# Fitting a nanobody to a molybdopterin synthase subunit

The site on this target, the molybdopterin synthase sulfur carrier subunit of Euwallacea, mixes greasy side chains with lysines, amides and backbone polar groups. A binder must cover the nonpolar surface while offering a hydrogen-bond partner to each polar group it takes out of water. All structures and binding outcomes here are computed rather than measured, so experiments might disagree.

Target sequence: MVVKVKLLLFARARELAGKSVDTLILPDALSCHNLLEIIVKQYSLQQIKSNILISVNQDLCHIEDHLSLSEGDEVAIIPPLSGG

Starting nanobody: QVQLVESGGGSVQAGGSLRLSCAASGQTRSIDAAGWFRQAPGKEREGVAALFPAIDYTYYADSVKGRFTVSLDNAKNTVYLQMNSLKPEDTALYYCAAQVRYLSGSSGYSVSLYWGQGTQVTVSA

Modelled complex:
């Protein structure tokens, strides 16, 4: 299934992407690794890729996790605060 | 301004084929992800097929696997849906959605999700 999600970008991710919020379509089943790859490529976040955390509905995802996304889920891109 | 324009819909008898096109216009640089969705009267919208090139993944709904093929031509900024062996239950409004990368004023690029207006597909028994 393909779902529409809300994307939040904070701090350095917001600066690099040039936006703080967006909407995108994603597979409803994917690994956290694949989610990271999609977002890094789409928002040109290669510079901070190794340092960002992703949350889904306020739960941090770990790189090996398999995600089950639902329509309207909230994905947040959280870089380290010290890295500006 | 970017627009998605669908074409290729129409009426066909069961067993027939149609090819839908979805072209991104305006200042489009590329399509980063795209999909086809459909909605029949009284039913919820469903995803039919989608492409996620960043992870080399193509999605198909179980109801269309082996009959439908989604493809992307980034040289033409166009997404296609080849629909074969059509059935009456495939009757719906079909529309595309795409994450379109485009020039946004200065020399920067933006990516945004856009939706088409839809094209009707009607399959007669």
């Amino acid at each position: 299934m393909v779902v529409k999600v809300k994307l939040l970008l904070f701090a350095r991710a917001r600066e690099l992407a040039g936006k703080s919020v967006d909407t995108l379509i994603l597979p409803d089943a994917l690994s956290c690794h694949n989610l990271l790859e999609i977002i890094v490529k789409q928002y040109s976040l290669q510079q901070i890729k190794s340092n960002i955390l992703i949350s889904v509905n306020q739960d941090l995802c770990h790189i090996e996790d398999h995600l089950s996304l639902s329509e309207g889920d909230e994905v947040a891109i959280i870089p380290p605060l010290s890295g500006g | 301004q970017v627009q998605l324009v669908e074409s290729g819909g129409g009426s066909v008898q069961a067993g027939g084929s149609l090819r839908l096109s979805c072209a991104a216009s305006g200042q489009t640089r590329s399509i980063d992800a795209a999909g086809w969705f459909r909605q029949a009267p009284g039913k919820e919208r469903e995803g039919v097929a989608a492409l996620f090139p960043a992870i080399d993944y193509t999605y198909y709904a179980d109801s269309v696997k082996g009959r439908f093929t989604v493809s992307l031509d980034n040289a033409k900024n166009t997404v296609y849906l080849q629909m074969n062996s059509l059935k009456p239950e495939d009757t719906a409004l079909y529309y595309c959605a795409a994450q379109v990368r485009y020039l946004s004023g200065s020399s920067g690029y933006s990516v945004s999700l856009y939706w088409g207006q839809g094209t009707q597909v009607t399959v007669s028994a």

Numbering is sequential along each chain and follows no antibody scheme. Residues belong to the binder unless marked as the target's. Each candidate is made from the running best, initially the starting nanobody.

## Candidate 1

Problem: How would binding shift with S to Y at position 112?

Solution: It is predicted to weaken greatly. In CDR3, S112 only grazes target K19, and the variant has no reliable bound structure. The bulky ring may lack room.

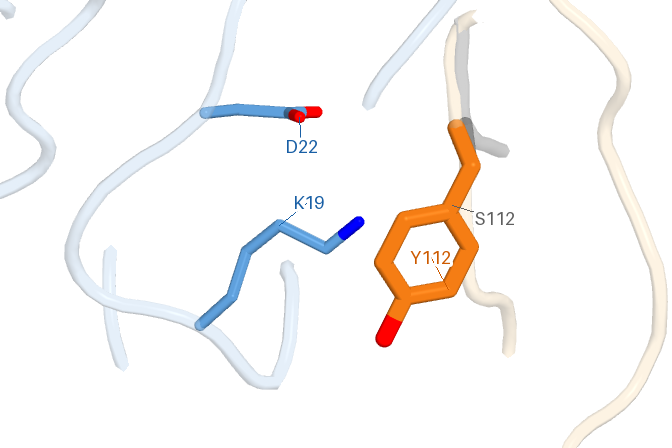
S to Y at position 112, with the old side chain gray, the new one orange, and target K19 and D22 blue. The close-ups each come from a single predicted structure, whose polar contacts are dashed; only those that persist from model to model count as bonds in the text.

## Candidate 2

Problem: Does A to L at position 34, with Q to A at position 99, tighten binding?

Solution: No; predicted binding is far weaker. A34 brushes target I25, while Q99 packs against target L24 and hydrogen-bonds to target Q42 and the target I25 backbone. The variant cannot be placed confidently, and neither edit can be singled out.

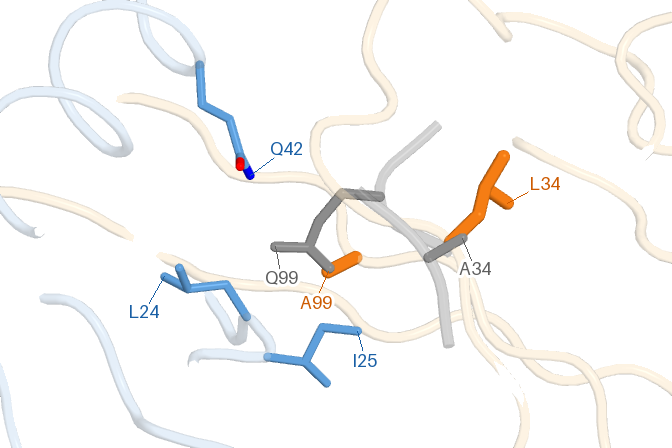
A to L at position 34 and Q to A at position 99, laid onto the earlier pose beside target L24, I25 and Q42.

## Candidate 3

Problem: Might V to T at position 111 make binding poorer?

Solution: No; better binding is expected, and this becomes the running best. Residue 111 keeps its backbone hydrogen bond to target K19 and shifts its packing from target Q42 to target Y43. R101 gains a hydrogen bond to target S44, and D32 meets target Q42, which loses its bond to Q99. A hydroxyl may suit these polar surroundings better than a methyl.

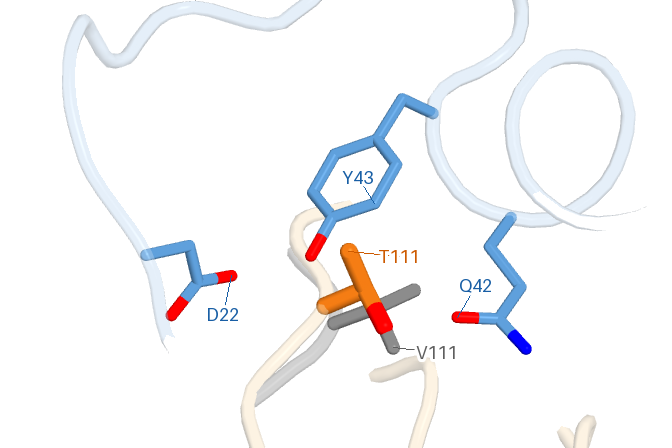
V to T at position 111, with target D22, Q42 and Y43.

## Candidate 4

Problem: Should we expect A to L at position 50, with L to A at position 113, to boost binding?

Solution: No, expect a steep decline, with no dependable pose. A50 skims target V2, and L113 lies against target K4, T23, L24 and I25. Crowding at 50, lost packing at 113, or both could be responsible.

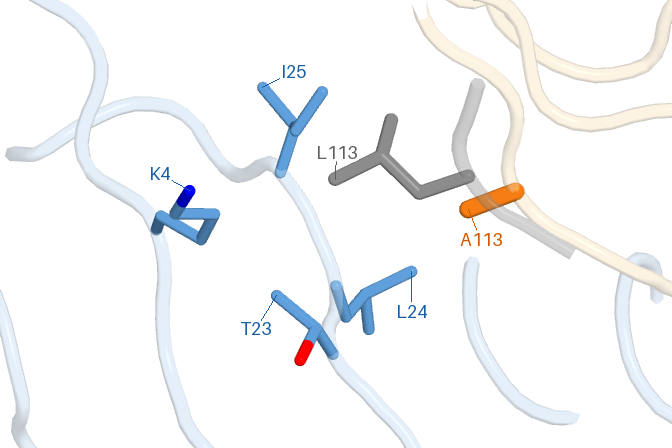
L to A at position 113, with target K4, T23, L24 and I25.

## Candidate 5

Problem: How would binding respond to R to E at position 101?

Solution: It is predicted to weaken. R101 hydrogen-bonds to target S44 and the backbone of target K41 and Q42, whereas glutamate scarcely reaches target S44. It cannot donate to backbone carbonyls, and a new salt bridge from D32 to target K41 apparently fails to compensate.

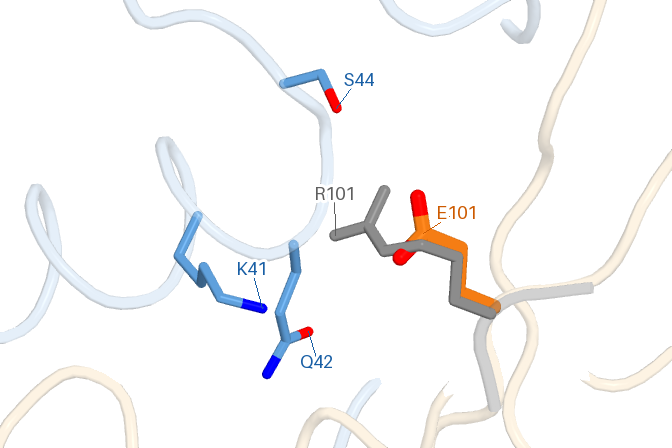
R to E at position 101, with target K41, Q42 and S44.

## Candidate 6

Problem: Does A to P at position 97, with S to P at position 112, tighten binding?

Solution: No; computed binding is much weaker, and the pose is uncertain. A97 lightly touches target I25, as S112 does target K19 and D22. Either proline might distort the CDR3 backbone.

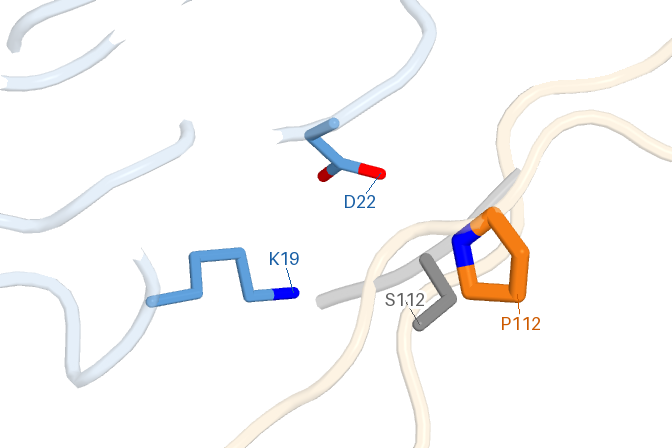
S to P at position 112, with target K19 and D22.

## Candidate 7

Problem: Might T to I at position 111 make binding poorer?

Solution: Yes, poorer binding is expected. Isoleucine keeps threonine's contacts and adds packing against target Q42, but R101 loses its bond to target S44. As with valine, the missing hydroxyl may matter.

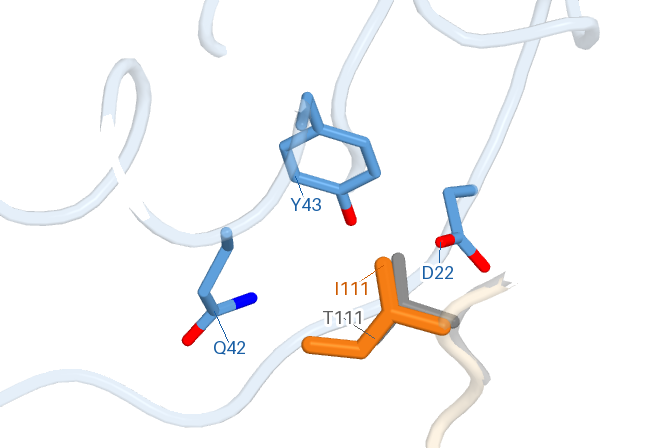
T to I at position 111, with target D22, Q42 and Y43.

## Candidate 8

Problem: Should we expect T to V at both positions 28 and 111 to boost binding?

Solution: No, expect a decline. Residue 28, in CDR1, makes no lasting contact either way. Residue 111 swings from target Y43 back to target Q42, and although Q99 gains hydrogen bonds, R101 loses target S44. Candidate 3 suggests that the reversal at 111 could account for the drop.

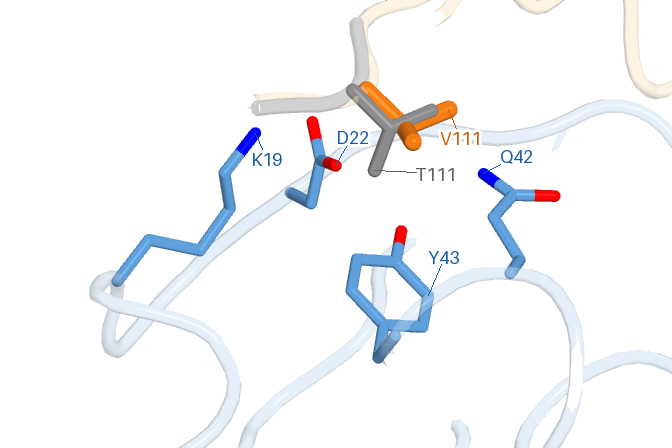
T to V at position 111, with target K19, D22, Q42 and Y43.

## Candidate 9

Problem: How would binding shift with L to S at position 103?

Solution: It is predicted to stay about the same, and the edit is not kept. Neither side chain steadily engages the target, which probably explains the tolerance at this CDR3 position.

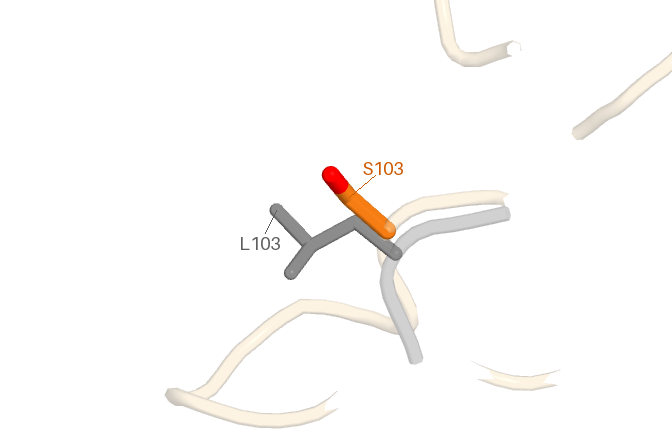
L to S at position 103, with no target residue close enough to draw.

## Candidate 10

Problem: Does Q to S at position 99 tighten binding?

Solution: No, predicted binding is essentially unchanged, so Q99 stays. Serine gives up most contact with target Q42, whose backbone trades a hydrogen bond with R101 for one with T111. F52 gains packing against target I38, and these changes may balance.

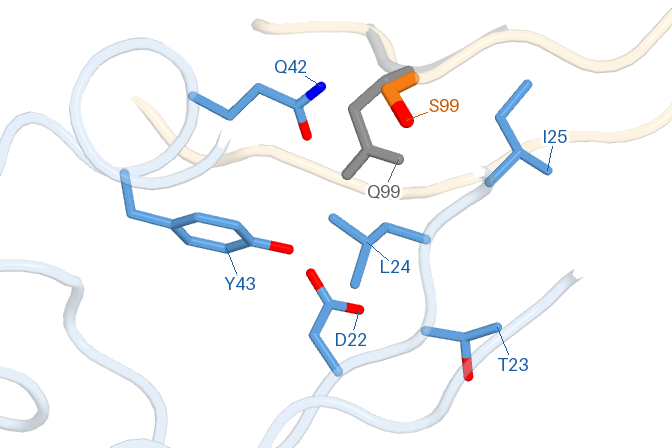
Q to S at position 99, with target residues including L24, I25 and Q42.

## Candidate 11

Problem: Might Y to L at position 102, with G to P at position 108, make binding poorer?

Solution: No; binding is predicted to improve, and both edits are carried forward. Neither position holds a target contact before or after, so the effect may come through CDR3's shape, and neither earns sole credit. S110 now hydrogen-bonds to the target A17 backbone and replaces T111 against target Y43. Target Q42 regains its bond to Q99 but loses contacts with D32 and R101.

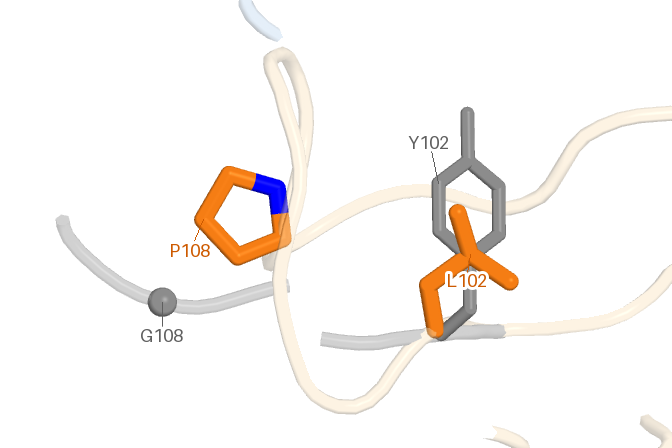
Y to L at position 102 and G to P at position 108, with no target residue close enough to draw.

## Candidate 12

Problem: Should we expect D to L at position 32 to boost binding?

Solution: No, expect a decline. In CDR1, D32 only brushes target K41 and Q42. Leucine settles against target Q42, but Q99 loses its hold there and S110 loses its bond to target A17. Nonpolar contact seems a poor exchange for these hydrogen bonds.

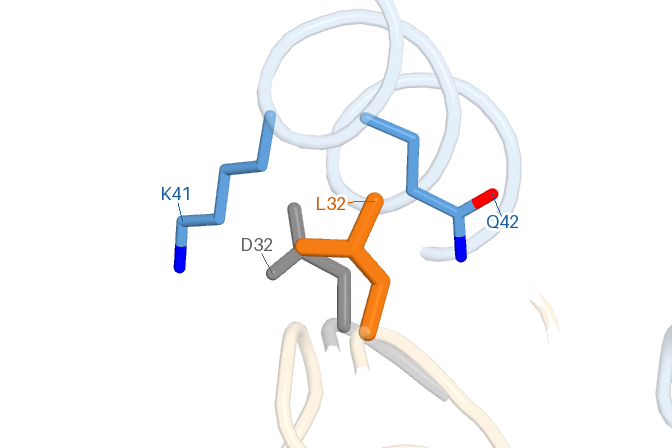
D to L at position 32, with target K41 and Q42.

## Candidate 13

Problem: How would binding respond to R to N at position 101?

Solution: It is predicted to weaken sharply. Arginine's bonds to target S44 and the target K41 backbone vanish, and S110 and T111 also lose hydrogen bonds. Asparagine can donate such bonds but, like glutamate, probably lacks the reach.

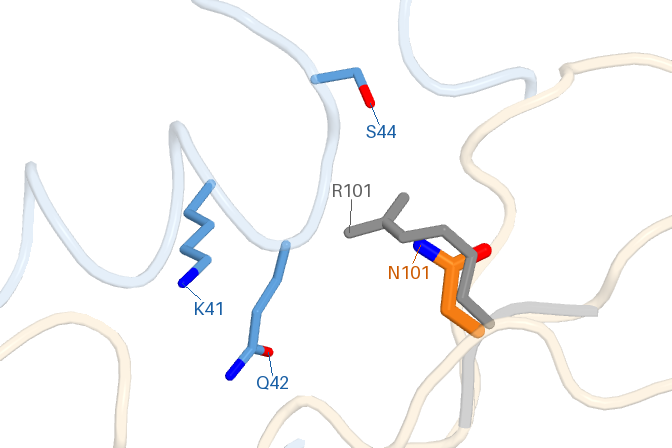
R to N at position 101, with target K41, Q42 and S44.

## Candidate 14

Problem: Does A to I at position 54, with S to R at position 112, tighten binding?

Solution: No; modelled binding is weaker. In CDR2, isoleucine extends alanine's packing against target I38 and K41 to target E37 and Q42. Arginine forfeits serine's hydrogen bond to target K19 and brings a like charge near it. Either edit could carry the cost.

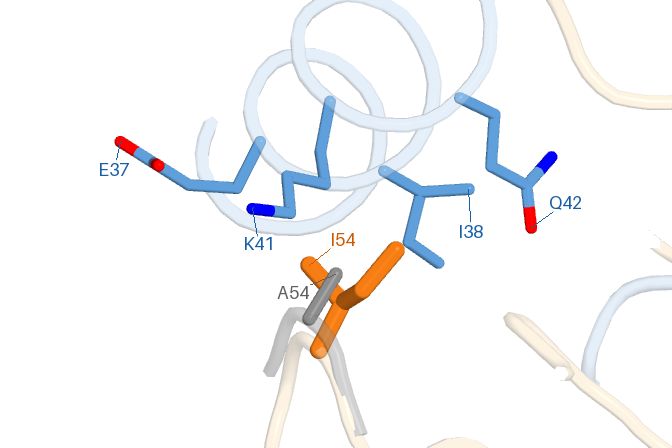
A to I at position 54, with target E37, I38, K41 and Q42.

## Candidate 15

Problem: Might L to I at position 113 make binding poorer?

Solution: Yes, far poorer binding is expected. L113 rests against target K4 and I25, while its isomer yields no trustworthy pose. Branching closer to the backbone may spoil the fit against the target's strands.

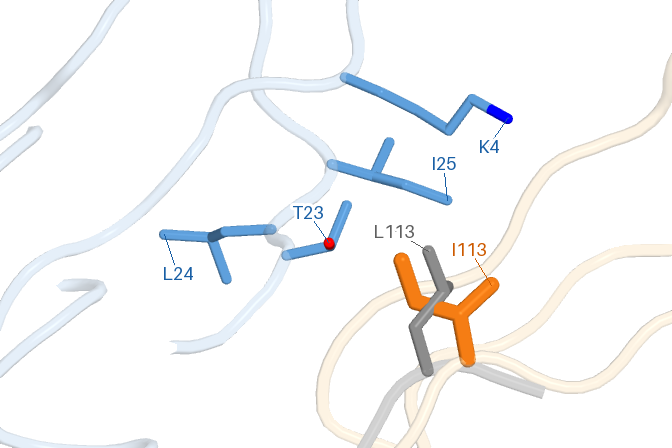
L to I at position 113, with target K4, T23, L24 and I25.

## Candidate 16

Problem: Should we expect I to T at position 55 to boost binding?

Solution: No, expect a large decline, with no convincing bound arrangement. I55, in CDR2, covers target N34 and I38 on a helix. Threonine is probably too small or too polar to replace it.

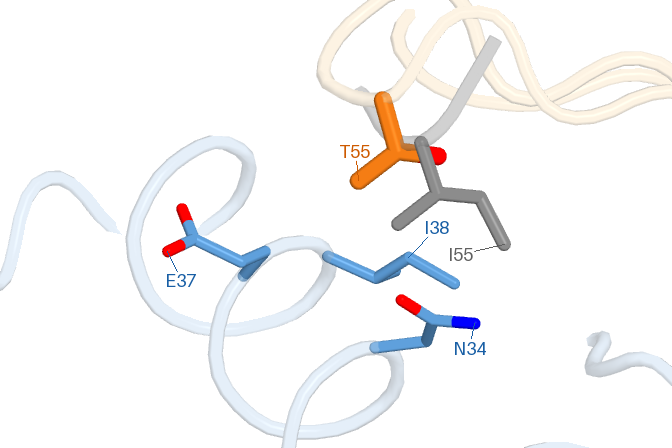
I to T at position 55, with target N34, E37 and I38.

## Candidate 17

Problem: How would binding shift with A to S at position 33?

Solution: It is predicted to strengthen, making this the running best. Alanine only grazes target Q42, whereas serine hydrogen-bonds to it, plausibly giving the amide a partner with little added bulk. Neighbouring D32 gains packing against target K41 and Q42, although R101 loses target S44.

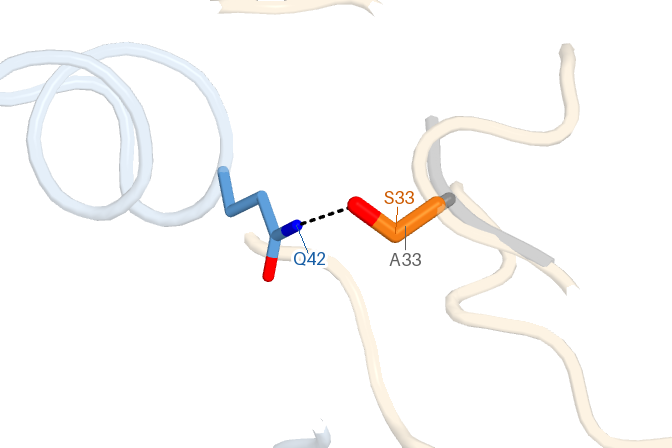
A to S at position 33, with target Q42.

## Candidate 18

Problem: Does Y to W at position 57, with S to G at position 110, tighten binding?

Solution: No; predicted binding is far weaker. Both rings rest on target P27. Glycine loses serine's bond to the target A17 backbone and its packing against target Y43, while D32 loses its salt bridge to target K41. The contacts point toward position 110, but tryptophan may contribute.

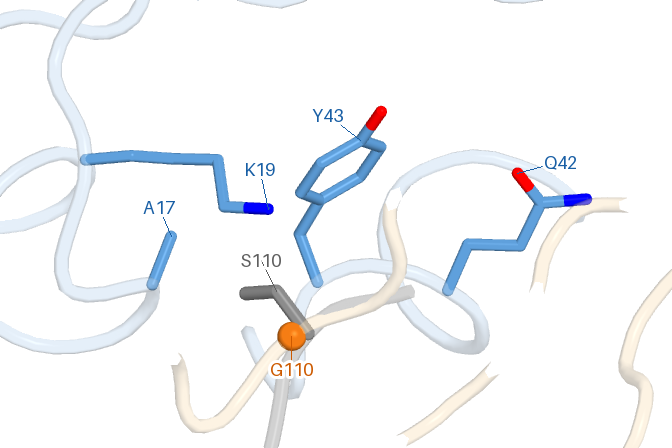
S to G at position 110, with target A17, K19, Q42 and Y43.

## Candidate 19

Problem: Might Q to L at position 99 make binding poorer?

Solution: Yes, much poorer binding is expected. Both side chains meet target L24 and Q42. F37 and W115 gain packing against target I25, but D32 loses its salt bridge to target K41 and Y109 its backbone bond to target S44. Since serine is tolerated in candidate 10, polarity may matter here.

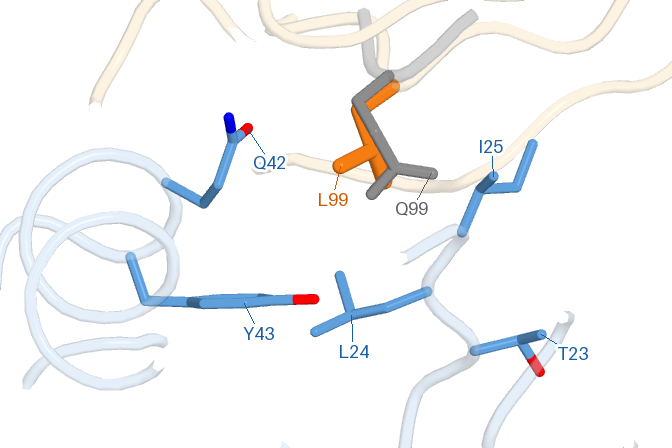
Q to L at position 99, with target residues including L24, I25 and Q42.

## What the target wants

Candidate 17 is the overall best, with far better predicted binding than the start. It carries A to S at position 33, Y to L at position 102, G to P at position 108 and V to T at position 111.

Final nanobody: QVQLVESGGGSVQAGGSLRLSCAASGQTRSIDSAGWFRQAPGKEREGVAALFPAIDYTYYADSVKGRFTVSLDNAKNTVYLQMNSLKPEDTALYYCAAQVRLLSGSSPYSTSLYWGQGTQVTVSA

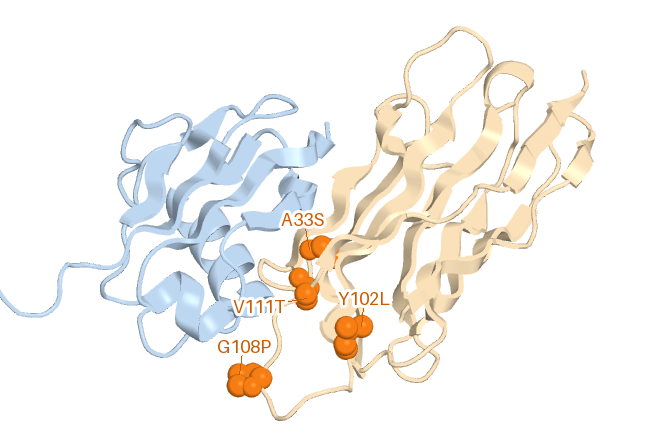
The final complex, with the target pale blue, the binder pale orange and side chains that differ from the start as orange spheres.

The predictions favor closely fitted nonpolar packing, with leucine at 113 against target K4 and I25, and isoleucine at 55 against target I38. The aromatic residues F37, F52, Y57 and Y59 cover the patch around target V2 and P27, though none is tested alone.

Around target K41, Q42 and Y43, they favor polar partners: aspartate at 32, serine at 33, glutamine or serine at 99, long-reaching arginine at 101 and threonine at 111. Small serines at 110 and 112 bond to target A17 and K19, and L102 and P108 are favored as a pair.

They disfavor greasy replacements at 32, 99 and 111, shorter side chains at 55 and 101, bulk at 112 and altered branching at 113.